Researcher: The target is a STAS/SEC14 domain-containing protein from Cytophagales, possibly just one domain of it, and the binder is a 73-residue helical minibinder.

Target: MTKELINPFGRVYLSIKEDSQNRLIYVNWMGYLTEENVKTGAKAYTQALADAGYNCVLNDTRLIIGSWDHSMDWVINEWAPSAAKAGLKRFAMLANPESFGESSASTFLNQLKSFEAKSFDNLETAKKWLAAYSTVK

Starting binder: MSEREVAREILDELKEMVRYAKEKGPSEEERKRHADYFRELVKDNPKFFDPSDHEKFRRILKAFEDGNFDIDD

Predicted complex (target, then binder):
Amino acid sequence: MTKELINPFGRVYLSIKEDSQNRLIYVNWMGYLTEENVKTGAKAYTQALADAGYNCVLNDTRLIIGSWDHSMDWVINEWAPSAAKAGLKRFAMLANPESFGESSASTFLNQLKSFEAKSFDNLETAKKWLAAYSTVK
Amino acid sequence: MSEREVAREILDELKEMVRYAKEKGPSEEERKRHADYFRELVKDNPKFFDPSDHEKFRRILKAFEDGNFDIDD
Repeated sequence: MTKELINPFGRVYLSIKEDSQNRLIYVNWMGYLTEENVKTGAKAYTQALADAGYNCVLNDTRLIIGSWDHSMDWVINEWAPSAAKAGLKRFAMLANPESFGESSASTFLNQLKSFEAKSFDNLETAKKWLAAYSTVK
Repeated sequence: MSEREVAREILDELKEMVRYAKEKGPSEEERKRHADYFRELVKDNPKFFDPSDHEKFRRILKAFEDGNFDIDD
């Protein structure tokens, strides 16, 4: 199932897709993101993870405009522990090389302690890494 | 958030983005992608972006795309 979150400009800023075949939650962020967008979106897809009973998230940041560093403290200190509690075990981040998003992803990975996470520039490589964890059961 | 608050917040974030980009040195492709995004946003949302703001956005976005990160005012 796919859920979309929309900003005041009427543009989708987050798409949340349950991928039952790969047993992961696929999230795709788009455009410039406010702190409120990050909080609302992260809570929504964490709930989707818990509801599906999955342990893997593929977090696609390639379409983000600018950085999301403004939310880093909340993401690391508040969201990450709650996501781990909700069942998150492996978190794959997609980011374009030499982008603002890659910079944010690097900062996140350096500070993260709540679950296993890696950054990728290729969708298929990220899926392969998540599949190594995501068992059939 | 009011329409005026949205436009002001975006302008302020553009200035922060320019400042951040000075250290990171984003590629020409990334600069164009960001500039195009905001140009389209301003064009498509006239109620959020007063005509008097268009010149500010145009100047900042052109400088950003050209790799000039010394935008002050």

What is the site like?

Modeller: It is mostly loops. The target presents Phe9, Tyr32, Ile65 and Phe100 for packing, with charged Arg11 and Asp69 alongside. All structures and binding changes here are computed, reflecting how a structure prediction model rates each variant's interface. Each mutant is compared with the template, the best binder so far.

Researcher: What about changing binder Ala21 to Leu, Lys24 to His and Asn45 to Leu? They touch target Phe100, Ser103 and Phe9, respectively.

Modeller: Predicted binding is greatly reduced, with no reliable pose. Leucine may crowd Phe100, but any of the edits could be responsible.

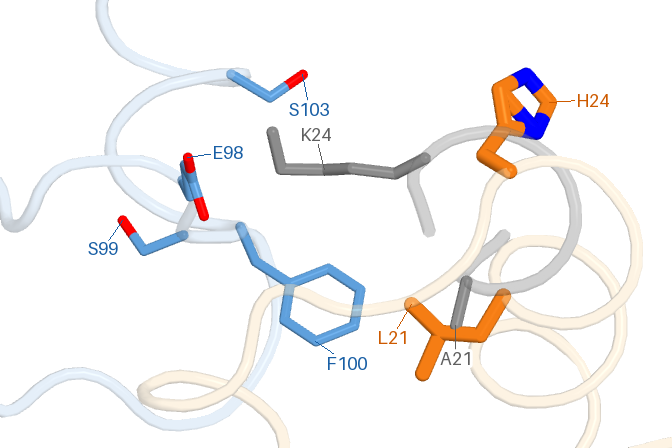
Lys24 to His and Ala21 to Leu, overlaid near target Phe100 and Ser103, with old side chains gray, new ones orange and target residues blue. Throughout, dashed lines are the polar contacts of just the one model drawn; the text goes by what most predictions agree on, which may be fewer bonds.

Researcher: And Lys24 to Glu with Arg33 to Ala? The lysine touches target Ser103, while the arginine, on helix 2, bonds to Ile64's backbone and packs against Ile65.

Modeller: This mutant comes out behind in the prediction. Both positions lose contact. Alanine's side chain cannot hydrogen-bond, and glutamate may be repelled by target Asp69.

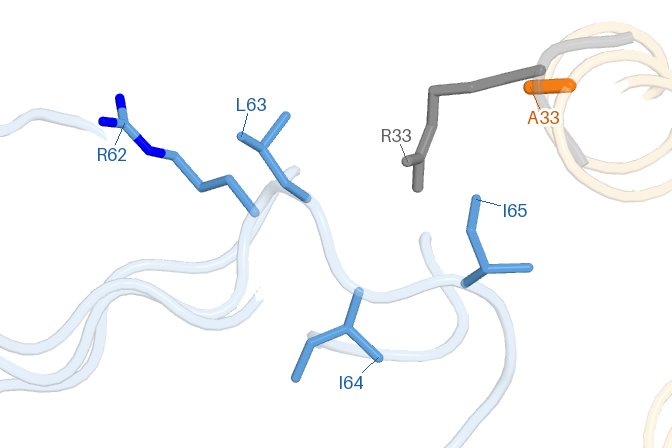
Arg33 to Ala beside target Arg62 through Ile65.

Researcher: Take Met1 to Leu and Tyr20 to Asp. Met1 has no steady contact, but Tyr20 rests against target Ser67 and Phe100 and hydrogen-bonds to Asp69 and Ser103.

Modeller: Predicted binding is improved, making this the template. Leu1 stays free and Asp20 only grazes Phe100, but binder Lys24 gains a salt bridge to Asp69. Removing the ring may let it reach.

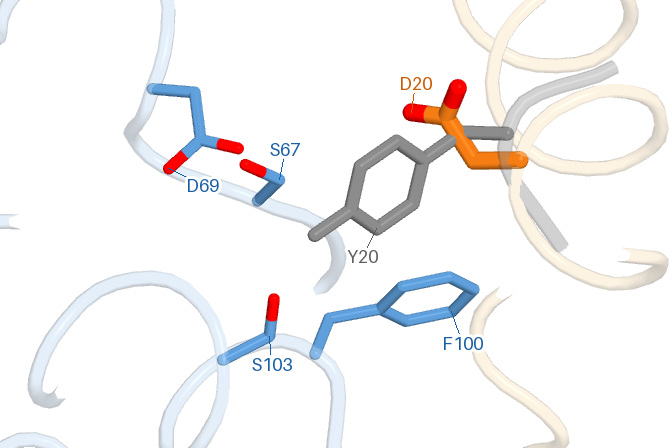
Tyr20 to Asp near target Ser67, Asp69, Phe100 and Ser103.

Researcher: On helix 2, what of Glu30 to His, Phe38 to Leu and Glu40 to Tyr? Glu30 touches target Ser99, Phe38 meets Tyr32 and Ile65, and Glu40 pairs with Arg11.

Modeller: The modelled interaction gets much weaker, and the pose becomes uncertain. Losing aromatic packing and a salt bridge together could explain it.

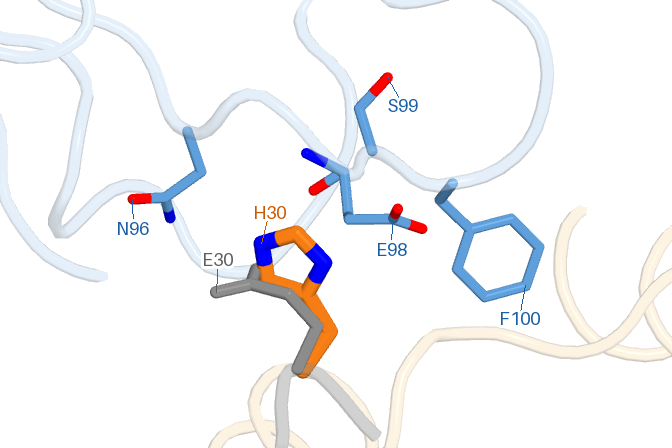
Glu30 to His near target Glu98, Ser99 and Phe100.

Researcher: Consider Lys24 to Met, Tyr37 to Leu and Glu40 to Asp. Lys24 and Glu40 pair with target Asp69 and Arg11. Tyr37 lies against Arg11, Gly31, Tyr32 and Ile65, bonding to Tyr32's backbone.

Modeller: They are predicted to be strongly deleterious, leaving no dependable pose. Methionine lacks the charge, leucine lacks the ring and hydroxyl, and aspartate has less reach. Any of these might matter.

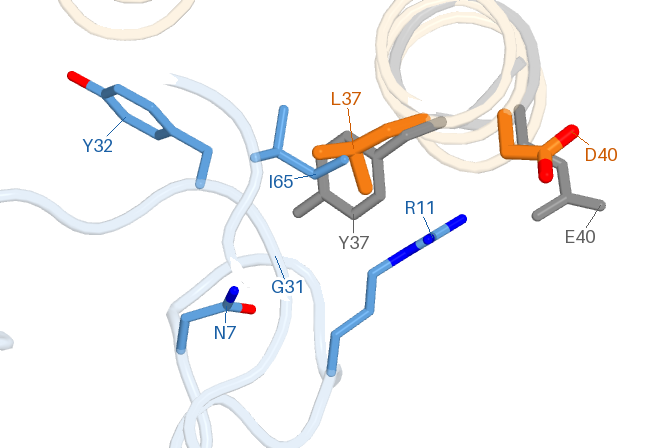
Tyr37 to Leu and Glu40 to Asp, overlaid near target Arg11, Tyr32 and Ile65.

Researcher: How about Met17 to Leu and Arg33 to Phe? Met17 touches target Phe100, and Arg33 now bonds to the backbone of Arg62, Leu63 and Ile64.

Modeller: Predicted binding is reduced. Leu17 keeps Phe100 and adds Gly66, while Phe33 packs against Ile65. Binder Ser27 also loses a backbone bond to target Glu98. Packing probably cannot replace the missing hydrogen bonds.

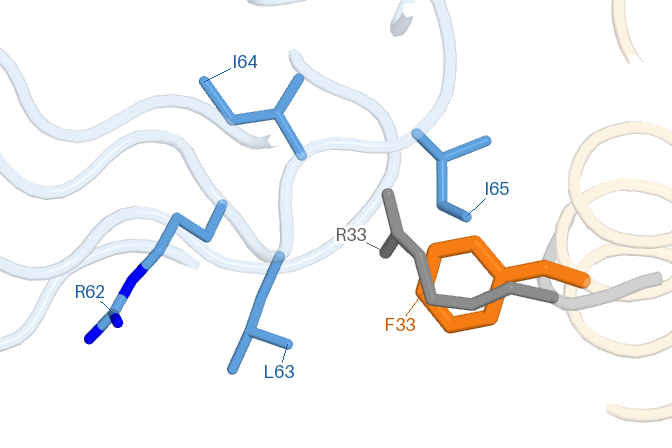
Arg33 to Phe beside target Arg62 through Ile65.

Researcher: What about Glu13 to Gln, Arg39 to Glu and Asp50 to Thr? Only Glu13 makes steady contact, with target Tyr32.

Modeller: The mutant comes out ahead in the prediction and becomes the template. Gln13 still meets Tyr32, the other two remain free, and some contacts elsewhere disappear. A neutral amide may suit this aromatic patch, though the contacts don't explain the gain.

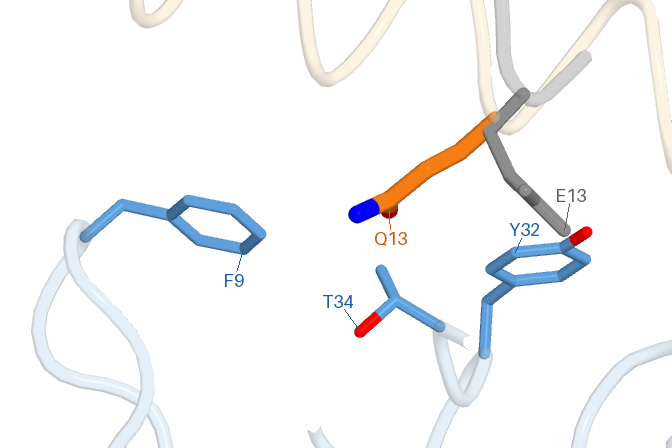
Glu13 to Gln, overlaid near target Phe9, Tyr32 and Thr34.

Researcher: On helix 1, suppose we change Ile10 to Ala and Ala21 to Val. They touch target Phe9 and Phe100, respectively.

Modeller: Predicted binding is sharply reduced. Ala10 meets Tyr32 instead, Val21 hardly reaches Phe100, and binder Lys24 loses that ring. The helix seems to shift, perhaps from too little bulk at 10 or too much at 21.

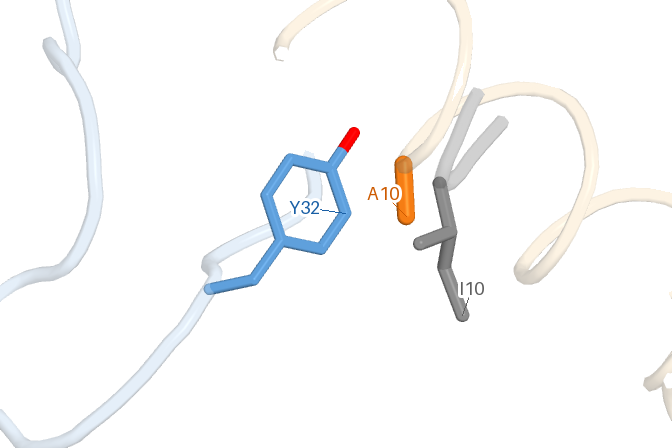
Ile10 to Ala, overlaid near target Tyr32.

Researcher: And Glu29 to Arg with Asp53 to Gln? Neither has a steady target contact.

Modeller: The pair is predicted to be beneficial and is carried forward. Both stay off the interface, while binder Glu9 and Gln13 gain packing against target Phe9. Any effect is presumably indirect.

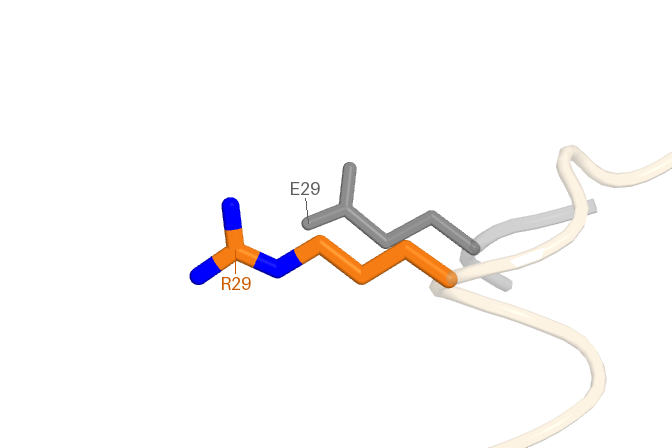
Glu29 to Arg, with no target residue close enough to draw.

Researcher: Take Met17 to Val, Asp44 to Glu and His54 to Met. Met17 touches target Phe100, Asp44 pairs with Arg11, and His54 is free.

Modeller: The modelled interaction gets stronger, so all three enter the template. Val17 touches both Tyr32 and Phe100, Glu44 keeps the salt bridge, and Met54 makes no contact. Compact valine may fit between the rings, though its contribution isn't isolated.

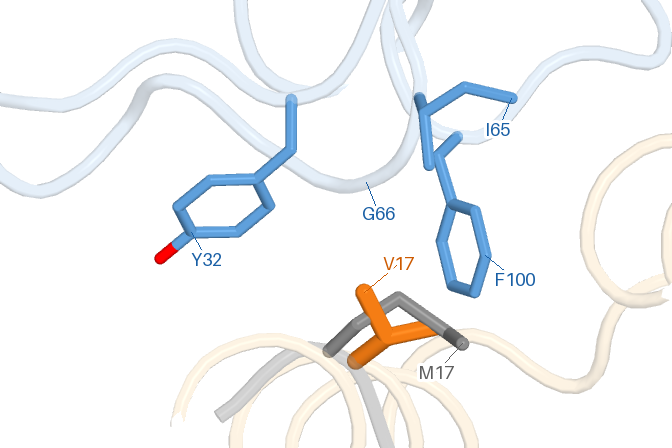
Met17 to Val among target Tyr32, Ile65, Gly66 and Phe100.

Researcher: What happens with Gln13 to Leu and Arg33 to Trp? Gln13 meets target Phe9 and Tyr32, and Arg33 bonds to Ile64's backbone.

Modeller: This mutant falls far behind in the prediction. Leu13 retains both rings, while Trp33 packs against Leu63 and Ile65 without the hydrogen bond. That backbone likely prefers arginine's flexible donor.

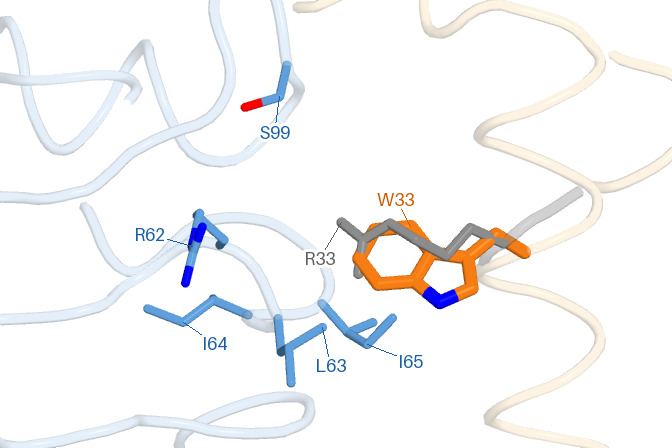
Arg33 to Trp near target Leu63, Ile64 and Ile65.

Researcher: Consider Lys24 to Tyr, Pro26 to Tyr and Arg59 to His. Lys24 and loop residue Pro26 touch target Phe100, Lys24 also bonds to Asp69 and Ser103, and Arg59 is free.

Modeller: Predicted binding is reduced. Both tyrosines reach Phe100 and His59 stays free, but the salt bridge and the Ser103 bond vanish, which is the likely cost.

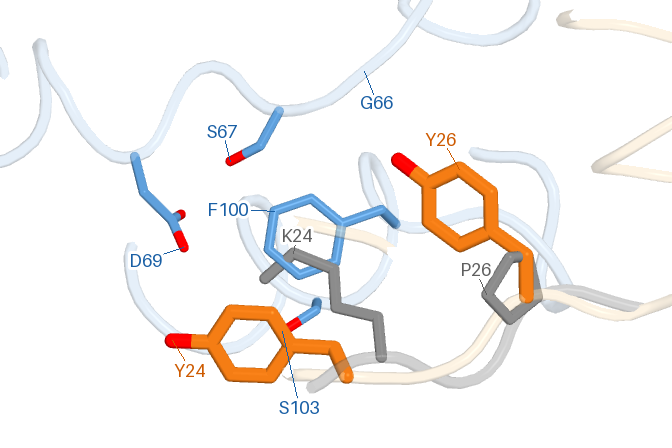
Lys24 to Tyr and Pro26 to Tyr near target Asp69, Phe100 and Ser103.

Researcher: And Glu30 to Asp with Arg33 to Tyr? Glu30 lies against target Glu98 and Ser99, while Arg33 holds Ile64's backbone.

Modeller: They are predicted to be deleterious. Asp30 keeps Ser99 and bonds to Phe100's backbone, but Tyr33 only packs against Ile65. Again the lost arginine bond is a plausible cause.

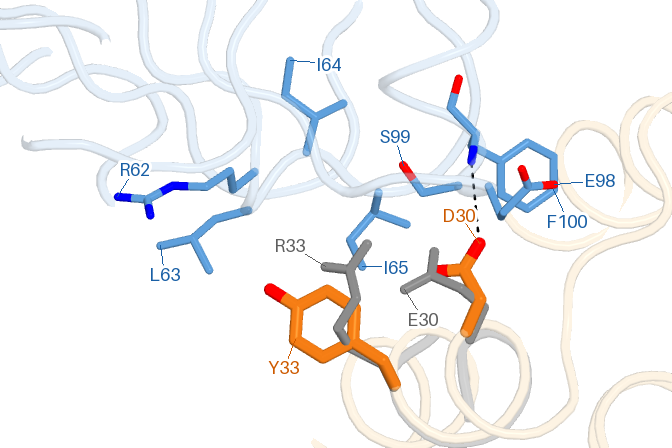
Arg33 to Tyr and Glu30 to Asp near target Ile64, Ile65, Ser99 and Phe100.

Researcher: What of Glu16 to Asn and Ser52 to Glu? Glu16 touches target Tyr32, and Ser52 is off the interface.

Modeller: Predicted binding is essentially unchanged, so the template stays. Asn16 adds a hydrogen bond to Tyr32, and Glu52 remains free. The bond may merely replace one to water.

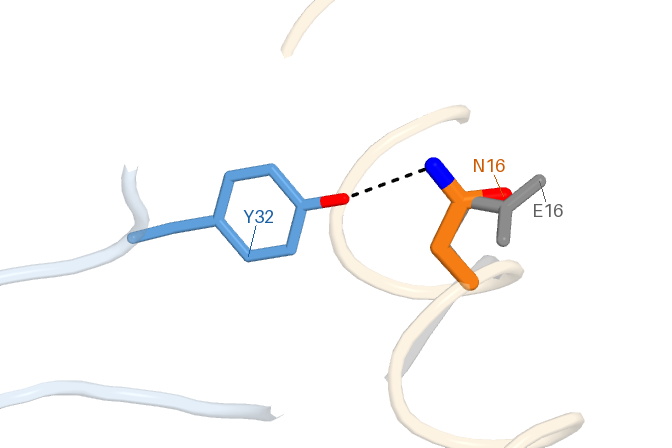
Glu16 to Asn beside target Tyr32.

Researcher: Suppose Glu16 to Asn comes with Glu9 to Val. Binder Glu9 rests against target Phe9, and Glu16 against Tyr32.

Modeller: The combination is predicted to be about neutral and isn't kept. Asn16 bonds to Tyr32 again and Val9 retains Phe9. Binder Leu1 gains that ring as Val6 loses it, so the changes may cancel.

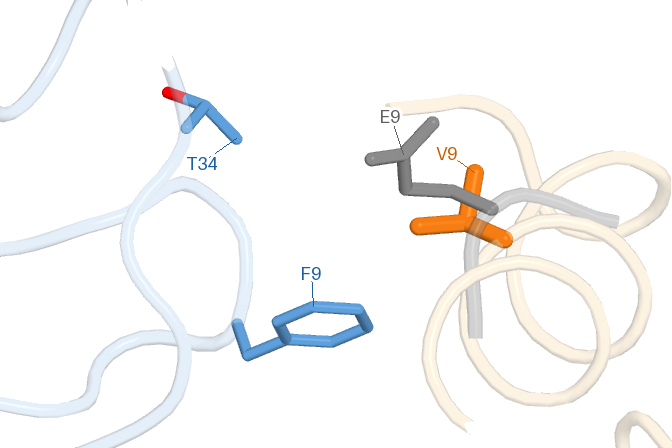
Glu9 to Val near target Phe9 and Thr34.

Researcher: How about Gln13 to Glu and Leu41 to Tyr? Both touch target Phe9, and Gln13 also meets Tyr32.

Modeller: The modelled interaction gets weaker. Tyr41 adds Arg11, but Glu13 loses Phe9, and binder Glu16 and Tyr37 lose their packing and backbone bond, respectively, with Tyr32. Charge at 13 or bulk at 41 may disturb this patch.

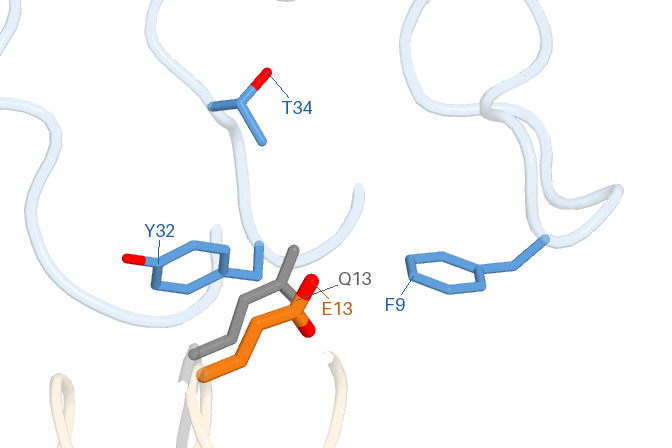
Gln13 to Glu near target Phe9, Tyr32 and Thr34.

Researcher: Which design is best overall?

Modeller: The template completed by Met17 to Val, Asp44 to Glu and His54 to Met. It also carries Leu1, Gln13, Asp20, Arg29, Glu39, Thr50 and Gln53. It comes out far ahead of the start in the prediction, with a confidently modelled interface.

Final binder: LSEREVAREILDQLKEVVRDAKEKGPSERERKRHADYFEELVKENPKFFTPSQMEKFRRILKAFEDGNFDIDD

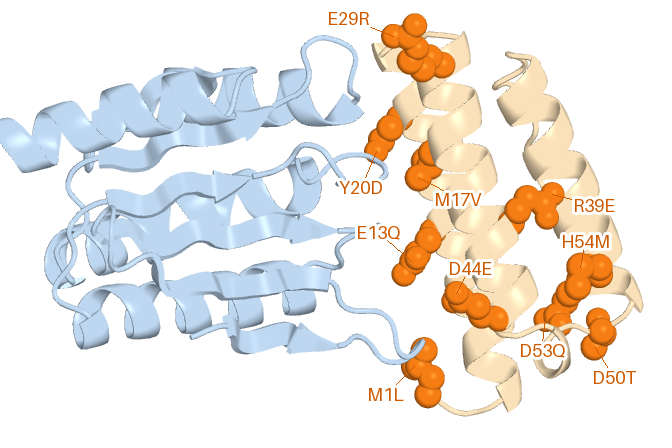
The final complex, with the target pale blue, the binder pale orange and changed side chains as orange spheres.

Researcher: So what does this target want?

Modeller: The predictions favor nonpolar cover for its exposed hydrophobic residues: binder Val6, Ile10 and Leu41 on Phe9, Val17 between Tyr32 and Phe100, Pro26 on Phe100, and aromatic His34, Tyr37 and Phe38 on Ile65. Neutral Gln13 appears to suit Phe9 and Tyr32.

They also favor specific polar partners: binder Lys24 for Asp69 and Ser103, an acid at 44 for Arg11, and Arg33, His34 and Tyr37 for the backbone of Ile64, Gly66 and Tyr32. Binder positions 9 and 16 look tolerant, and 20 needs no ring.

Avoid replacing Arg33 or Lys24, or enlarging Ala21. Every such mutant falls behind in the prediction, although each carries other edits too.